# Designing a minibinder for a DUF192 domain-containing protein from Chloroflexota

Target sequence: MPEMVQVMVDQKVIANQVIYADTYQLRRQGVLGKEKLETNEGVLLVSSSSTGMSLFHSIHMFGVPFELAVAWLTRNRKIIHTKLAKPGRIYFPPGFFTDTAYILELHPEHYELLQGSTEISWEENGR

Starting binder sequence: MKKTKAQKKEEKKVAKLIMKEVEKFAKEHPKEFEKAKKEHPGLRKHLKEWVEEAVKVPQNLAFLKFLLKNKSSKEIFKIVYKAFMANGNN

Here is the predicted structure of the unmutated complex.
């Protein structure tokens, strides 16, 4: 059973069924196999790469038939970059080096909120 | 928007060369490549598309050119596959 987190912006929970994906299997699974994502669902990808090269911080939407609101986050949970990711597309964070430590994937209705925000917080469910 | 025709041509050339090395790896190490394909259905198509997007970022292009000059097909595949796999395989 994967660890779940509640994701918040400005102390308000915006999604409470977000998978904390800190293993290869969890990152690989992502949203795969879903026909849609519910408003309160998402995936918080914990980056496995220690390199700052943007090549190692991409996402791809292969096998995902719906849009995602995506944010790249620093170790201090600051938003670096946001994209409304479309099925079958590939996205890299900007620049040669990136301070990406997390990549957050949420329902597309949250995209404008993420674009207007500077940081994200989360808490583990049941702890 | 301000990329020249020559820059776009170089990007396409490098992407093709990287995928040529991926196919050389597949031919020389078929069991290892088949294992990767089972892990990621559609690997050839998706990796090709990923590489085509990667070369559009100047720093990624420079790194991939470095790999072509300095690394074997096996090393190139492993590095490119690792980068492709690093953060979410939705």
């Amino acid at each position: 059973m994967p660890e779940m987190v509640q994701v918040m912006v400005d102390q308000k929970v915006i999604a409470n069924q977000v998978i904390y994906a800190d293993t290869y299997q969890l990152r690989r699974q992502g949203v795969l196999g879903k026909e849609k994502l519910e408003t309160n669902e998402g995936v918080l990808l914990v980056s496995s790469s220690s390199t700052g090269m943007s090549l190692f911080h991409s996402i791809h939407m292969f096998g995902v038939p719906f849009e995602l609101a995506v944010a790249w986050l620093t170790r201090n949970r600051k938003i670096i970059h946001t994209k409304l990711a479309k099925p079958g597309r590939i996205y890299f964070p900007p620049g040669f080096f990136t301070d990406t430590a997390y990549i957050l994937e949420l329902h597309p209705e949250h995209y404008e909120l993420l674009q207007g925000s500077t940081e994200i917080s989360w808490e583990e469910n049941g702890r | 928007m301000k990329k020249t025709k020559a820059q776009k041509k170089e990007e396409k050339k490098v992407a093709k060369l990287i995928m040529k090395e991926v196919e050389k790896f597949a031919k020389e190490h078929p069991k290892e490549f088949e294992k990767a394909k089972k892990e990621h259905p559609g690997l050839r198509k998706h990796l090709k598309e990923w590489v085509e997007e990667a070369v559009k970022v100047p720093q990624n292009l420079a790194f991939l050119k470095f790999l072509l000059k300095n690394k074997s097909s096996k090393e190139i595949f492993k590095i490119v596959y690792k980068a492709f796999m690093a953060n979410g395989n939705n």

All structures and outcomes described here come from computer predictions of the complex and its interface, and none has been measured.

## Helices 4 and 5 and nearby loops

What does phenylalanine do in place of the binder's Met85, a helix 5 residue that rests against the target's Tyr24? The swap is predicted to impair binding. Phe85 finds no steady partner, and the binder's Glu39 loses its hydrogen bond to Tyr24. A rigid ring may fit here less easily than flexible methionine. The starting design remains the template, the best design so far and the basis for the next round.

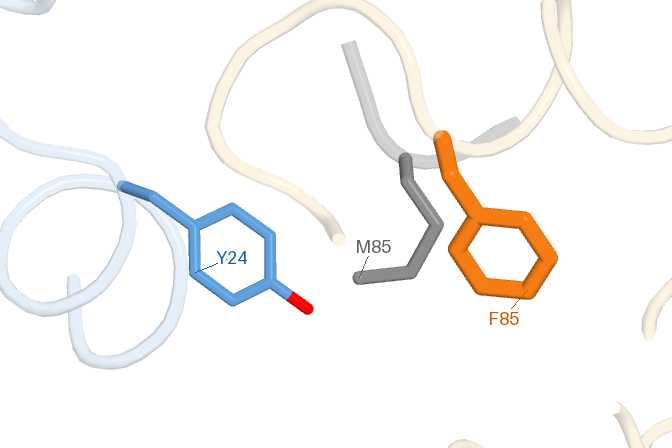
Phenylalanine in place of Met85 near the target's Tyr24, with the old side chain gray, the new one orange and target residues blue. The close-ups each come from a single predicted structure, whose polar contacts are dashed; the text goes by what most predictions agree on, which may be fewer bonds.

What if the binder takes histidine in place of Gly42, in a loop, and phenylalanine in place of Leu64, in helix 4, where neither original residue steadily touches the target? Together they are predicted to improve binding, and this design becomes the template. His42 has no steady contact, but Phe64 packs against the target's Leu55, while the binder's Met85 loosens from Tyr24. Extra hydrophobic packing is a plausible reason, though this round cannot divide the credit between the swaps.

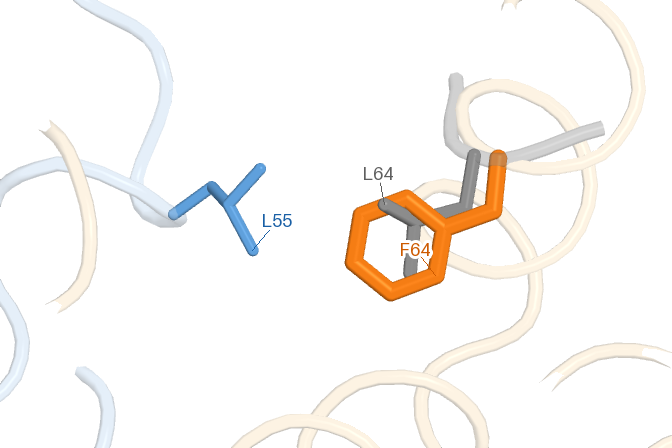
Phenylalanine in place of Leu64, beside the target's Leu55.

How does the binder fare with aspartate in place of Asn60 and phenylalanine in place of Asn87? Asn60, in helix 4, lies against the target's Leu55. Asn87, in the tail after helix 5, hydrogen-bonds to the backbone of the target's Phe56 and touches Ile103. The pair is predicted to destabilize the complex severely and is dropped. Asp60 still meets Leu55, and Phe87 packs against the target's Leu45, Val46, Ser47, His57 and Ile103, but the bond to Phe56 is gone. Losing that bond could be costly, as could putting a charge against a leucine.

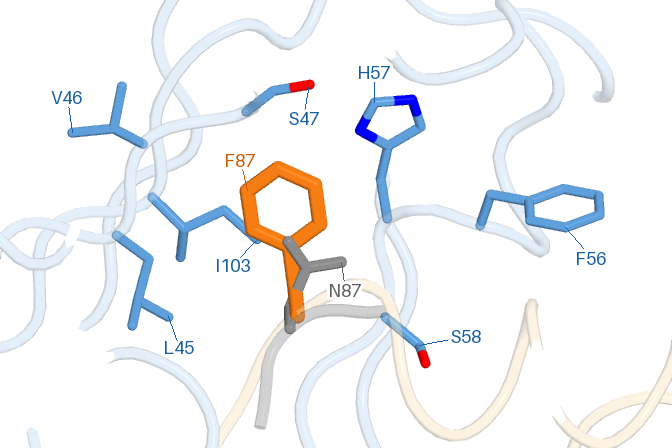
Phenylalanine in place of Asn87, with the target's Leu45, Val46, Ser47, Phe56, His57, Ser58 and Ile103.

Is there room for threonine in place of the binder's Ala83, where helix 5 meets the target's Leu55 and Phe56? Predicted binding is greatly impaired, so alanine stays. Thr83 touches the same residues, and new hydrogen bonds from the binder's Asn89 to the target's Arg27 and Glu105 do not compensate. The spot is probably too snug for a branched side chain, which also suits a helix less well.

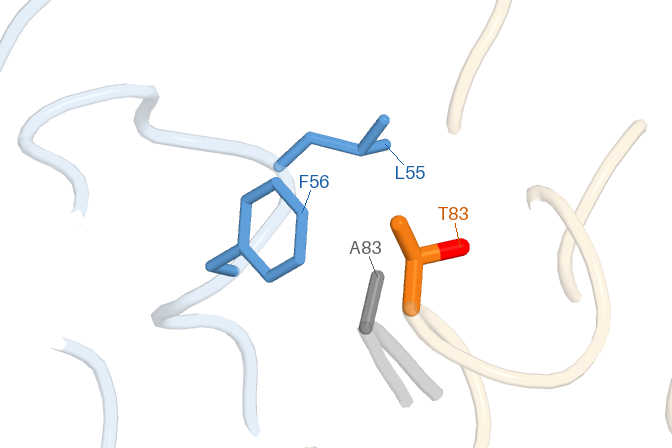
Threonine in place of Ala83, against the target's Leu55 and Phe56.

What comes of leucine in place of both Phe84 and Asn87 in the binder? Phe84, in helix 5, packs against the target's His60 and Phe62, while Asn87 bonds to the Phe56 backbone. The model predicts a much less stable complex, and the template stands. Leu84 has no steady contact, and Leu87 trades its hydrogen bond for packing on the target's Ser58, Ile59 and His60. Either the lost aromatic packing or the lost polar anchor could be responsible.

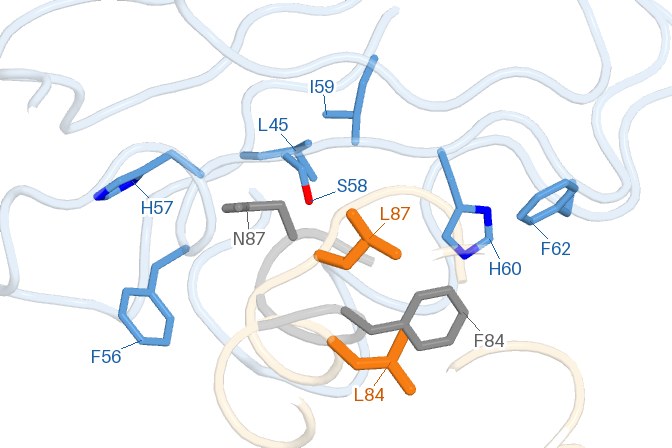
Leucines in place of Phe84 and Asn87, with the target's Leu45, Phe56, His57, Ser58, Ile59, His60 and Phe62.

Does phenylalanine in place of Met85 behave differently in the current template, where the methionine only grazes the target's Tyr24 and Arg28? It is again predicted to impair binding and is set aside. The ring still makes no steady contact, so its bulk seems to buy nothing here.

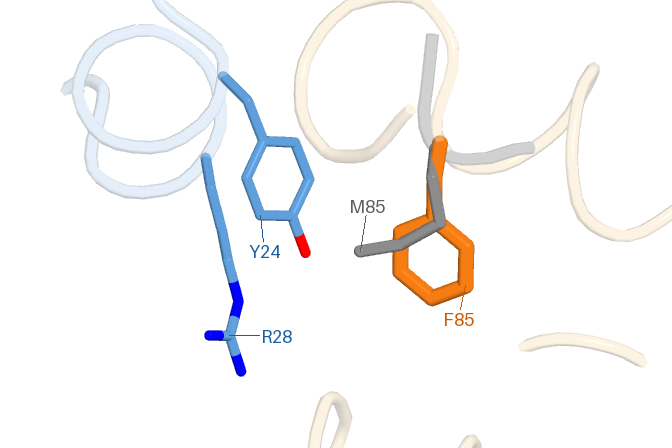
Phenylalanine in place of Met85, near the target's Tyr24 and Arg28.

## The tail and the patch around the target's Leu55

What about isoleucine in place of Asn90, the binder's last residue, which in this template brushes the target's Arg27, Gly30, Val31, Leu32, His60, Phe62 and Val64? The swap is predicted to destabilize the complex and is not kept. Ile90 makes only glancing contact with the target's Arg28, His60 and Phe62. A hydrophobic side chain may be poorly suited to this loosely held chain end, where asparagine can bond to water or the target.

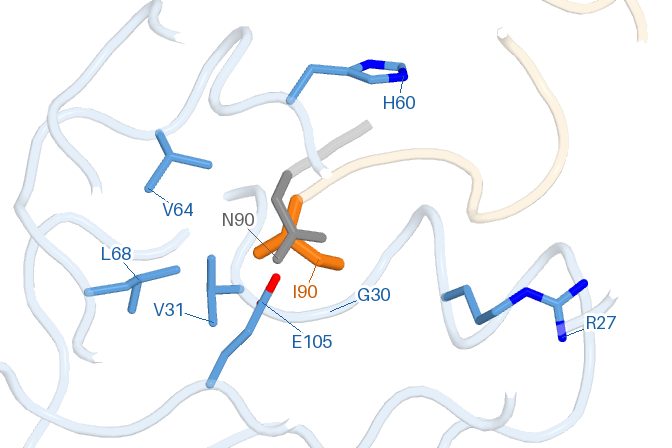
Isoleucine in place of Asn90, with the target's Arg27, Gly30, Val31, His60, Val64, Leu68 and Glu105.

How does helix 4 respond to tyrosine in place of Asn60 and valine in place of Phe64, both of which lean on the target's Leu55? A large loss of binding is predicted, leaving the template unchanged. Tyr60 packs against the target's Ser54, Leu55, Phe92 and Phe96 and hydrogen-bonds to the Leu55 backbone. However, Val64 makes no steady contact, and the binder's Ala54 parts from Phe92. Tyrosine may crowd the helices, or valine may be too short; the pairing leaves this open.

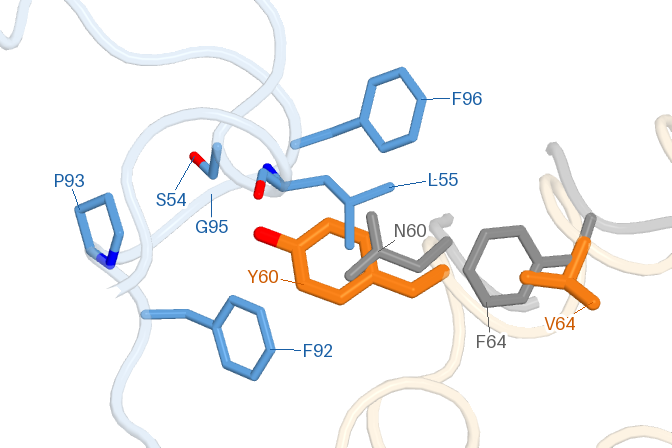
Tyrosine in place of Asn60 and valine in place of Phe64, with the target's Ser54, Leu55, Phe92, Pro93, Gly95 and Phe96.

What happens with phenylalanine in place of the binder's Asn90, given its faint contacts around the target's Val31 and His60? This swap is predicted to impair binding, and asparagine is retained. Phe90 packs against the target's Arg28 and His60 and forms a backbone-to-backbone hydrogen bond with Arg28. These gains do not explain the outcome, but together with the isoleucine result it suggests that the position prefers a polar residue.

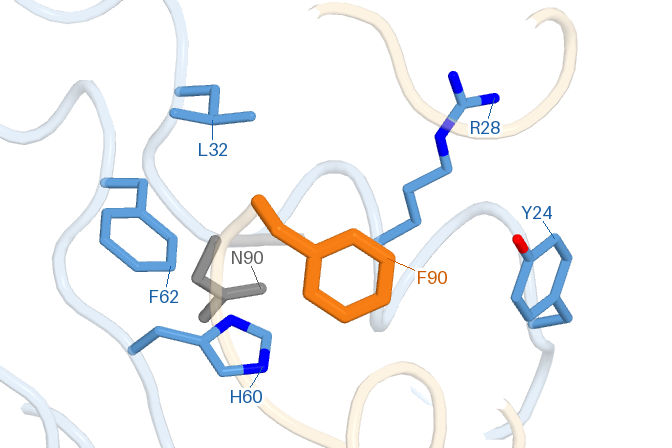
Phenylalanine in place of Asn90, with the old binder laid onto the new pose and the target's Tyr24, Arg28, Leu32, His60 and Phe62 drawn.

Would isoleucine in place of the binder's Ala83 suit its hydrophobic neighbors, the target's Leu55 and Phe56? The complex is predicted to be strongly destabilized, and the swap is discarded. Ile83 keeps both contacts, but the binder's Lys82 comes away from Phe56. Since polar threonine and nonpolar isoleucine both fare badly, size or branching is the likely problem.

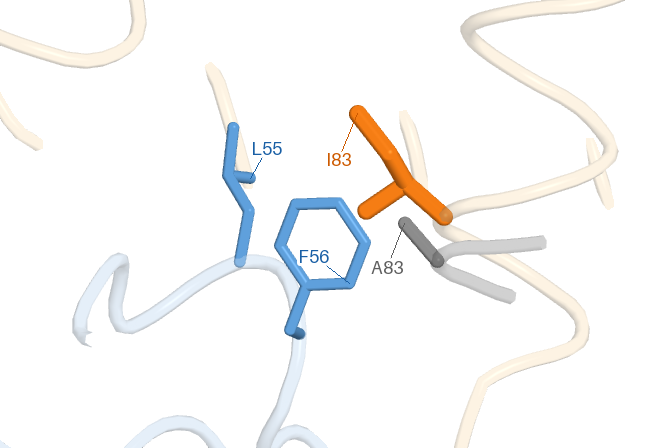
Isoleucine in place of Ala83, against the target's Leu55 and Phe56.

What is the effect of arginine in place of the binder's Phe64, which packs on the target's Leu55? Binding is predicted to be heavily impaired, so Phe64 remains. Arg64 has no steady partner, and the binder's Trp50 also loses touch with Leu55. Of the leucine, valine, arginine and phenylalanine seen here, only phenylalanine holds that contact, suggesting a need for both reach and a hydrophobic surface.

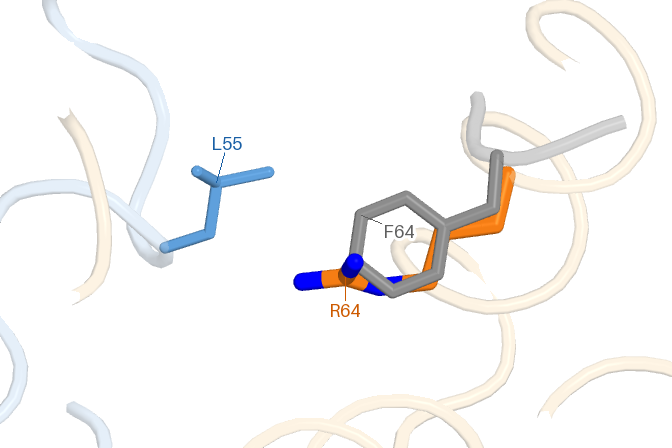
Arginine in place of Phe64, near the target's Leu55.

## Helices 2 and 3

What does reversing a charge do, with lysine in place of the binder's Glu39? This helix 2 residue hydrogen-bonds to the target's Tyr24 and, through its backbone, to Arg28. The prediction is a less stable complex, and the template holds. Lys39 keeps the backbone bond but loses the one to Tyr24. Lysine cannot accept a hydrogen bond as glutamate does, and its positive charge may be unwelcome near Arg28.

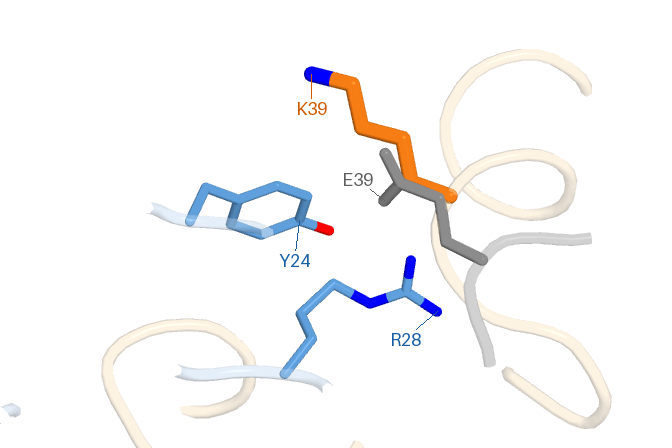
Lysine in place of Glu39, with the target's Tyr24 and Arg28.

And aspartate in place of the binder's Glu49, which lies in helix 3 against the target's Phe62? This swap is predicted to stabilize the complex and gives the new template. Asp49 still packs on Phe62. In the binder's tail, Gly88 gains a backbone-to-backbone hydrogen bond with the target's Arg27, and Asn90 bonds to His60. The shorter acid may let the tail settle differently, though its own contacts do not explain the gain.

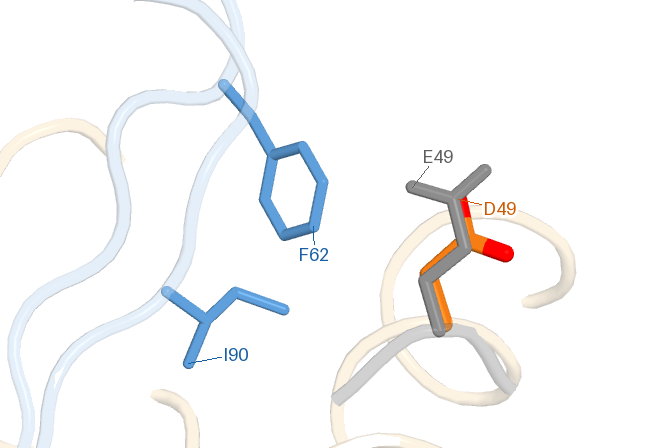
Aspartate in place of Glu49, with the target's Phe62 and Ile90.

What does the same shortening do one turn along, with aspartate in place of the binder's Glu53, which packs on the target's Ile90? Here it is predicted to impair binding sharply, and Glu53 stays. Asp53 still touches Ile90, but hydrogen bonds vanish between the binder's Glu39, Gly88 and Asn89 and the target's Tyr24, Arg27 and Arg28, respectively. Glutamate's extra methylene may be needed to seat the helix while keeping its charge clear of Ile90.

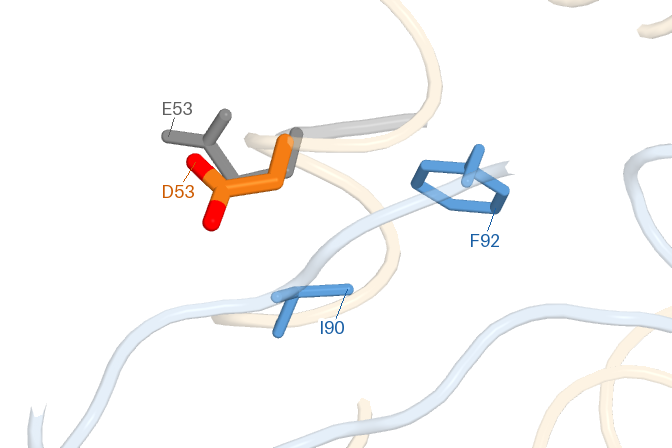
Aspartate in place of Glu53, with the target's Ile90 and Phe92.

## Around the target's Arg27, Tyr24 and Phe92

What changes with asparagine in place of the binder's Gly88, whose backbone pairs with that of the target's Arg27? The complex is predicted to be destabilized, so glycine is kept. Asn88 packs on the target's Leu45 and Ile59 and hydrogen-bonds to His60 and Glu105. Yet the Arg27 bond goes, as do the binder's contacts from Asn89 to Arg28 and Leu32 and from Glu39 to Tyr24. Glycine's backbone freedom probably allows a better path for the tail.

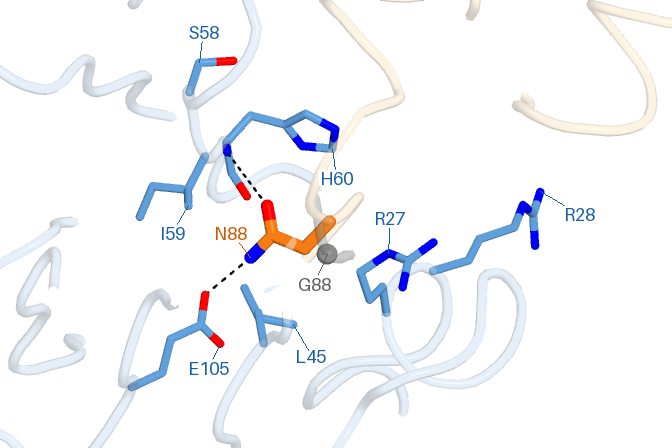
Asparagine in place of Gly88, with the target's Arg27, Arg28, Leu45, Ser58, Ile59, His60 and Glu105.

How does valine do in place of the binder's Met85, which only skims the target's Tyr24 and Arg28? It is predicted to impair binding and is not carried forward. Val85 does pack on Tyr24, but the binder's Gly88 and Asn89 lose hydrogen bonds to the target's Arg27, Arg28 and Val31. With phenylalanine also unfavorable, a flexible, unbranched side chain may fit best at this end of helix 5.

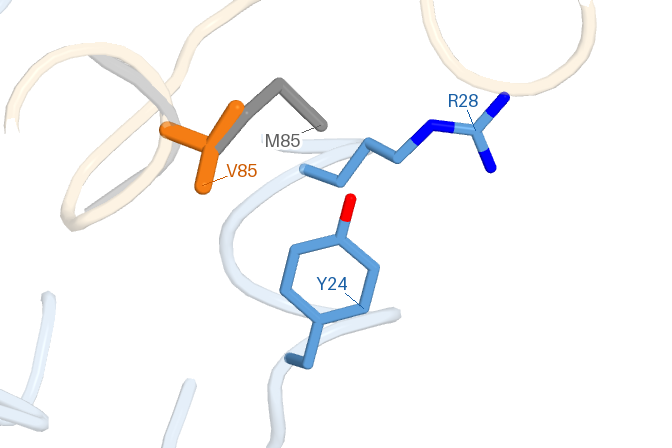
Valine in place of Met85, with the target's Tyr24 and Arg28.

What follows from isoleucine in place of the binder's Val57, which sits in the loop between helices 3 and 4 without steady target contact? Binding is predicted to improve, making this the template. Ile57 packs against the target's Phe92. One extra carbon appears to close the gap to that ring while preserving the side chain's branched, hydrophobic character.

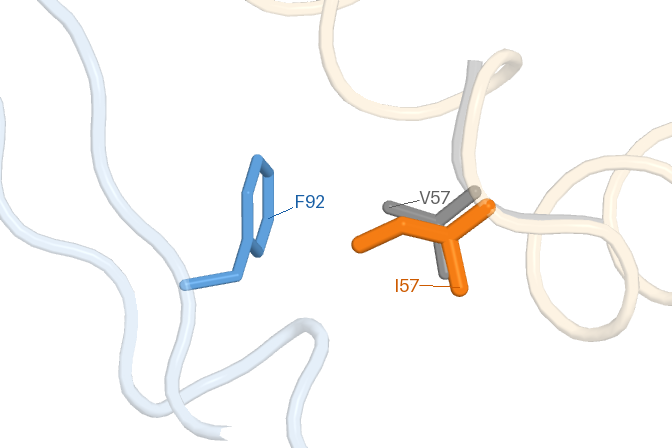
Isoleucine in place of Val57, beside the target's Phe92.

## The complete interface

The best design overall carries histidine in place of Gly42, aspartate in place of Glu49, isoleucine in place of Val57 and phenylalanine in place of Leu64. It is predicted to bind far better than the starting design, and its interface is modelled with confidence.

Final binder sequence: MKKTKAQKKEEKKVAKLIMKEVEKFAKEHPKEFEKAKKEHPHLRKHLKDWVEEAVKIPQNLAFFKFLLKNKSSKEIFKIVYKAFMANGNN

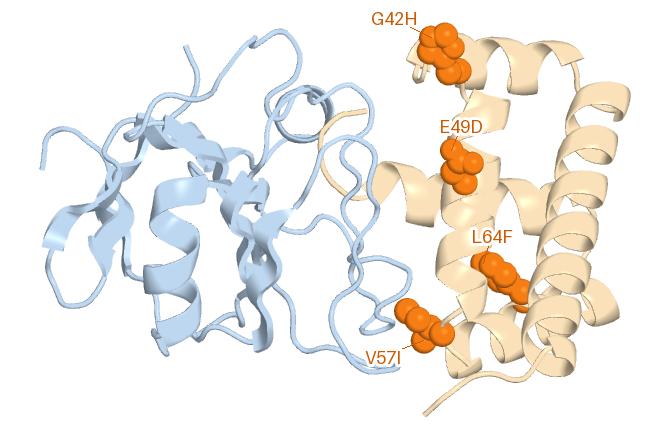
The whole final complex, with the target pale blue, the binder pale orange and the side chains that differ from the start as orange spheres.

## What this target wants from a binder

The predictions favor hydrophobic cover over the target's Leu55 and Phe92. The binder's Trp50, Phe63 and Phe64 gather on Leu55, and Trp50, Ala54 and Ile57 meet Phe92. They also favor a small residue at binder position 83, against Leu55 and Phe56. The binder's Phe84 supplies a ring against His60 and Phe62, and Asn60 sits on Leu55, although both were changed only in paired swaps.

The binder's acids are best matched to their sites: glutamate at 39 to bond with the target's Tyr24, shorter aspartate at 49 beside Phe62, and longer glutamate at 53 beside Ile90. Flexible methionine is preferred at 85. The favored tail is polar and pliable, with Asn87 bonding to the backbone of the target's Phe56 and Ser58, and Gly88, Asn89 and Asn90 lying along Arg27, Arg28 and His60.

The predictions argue against branching or bulk at binder positions 83 and 85, positive charge at 39 or 64, and hydrophobic replacements in the tail. They also caution against judging a swap by its new contacts alone, since the ones it displaces may matter more.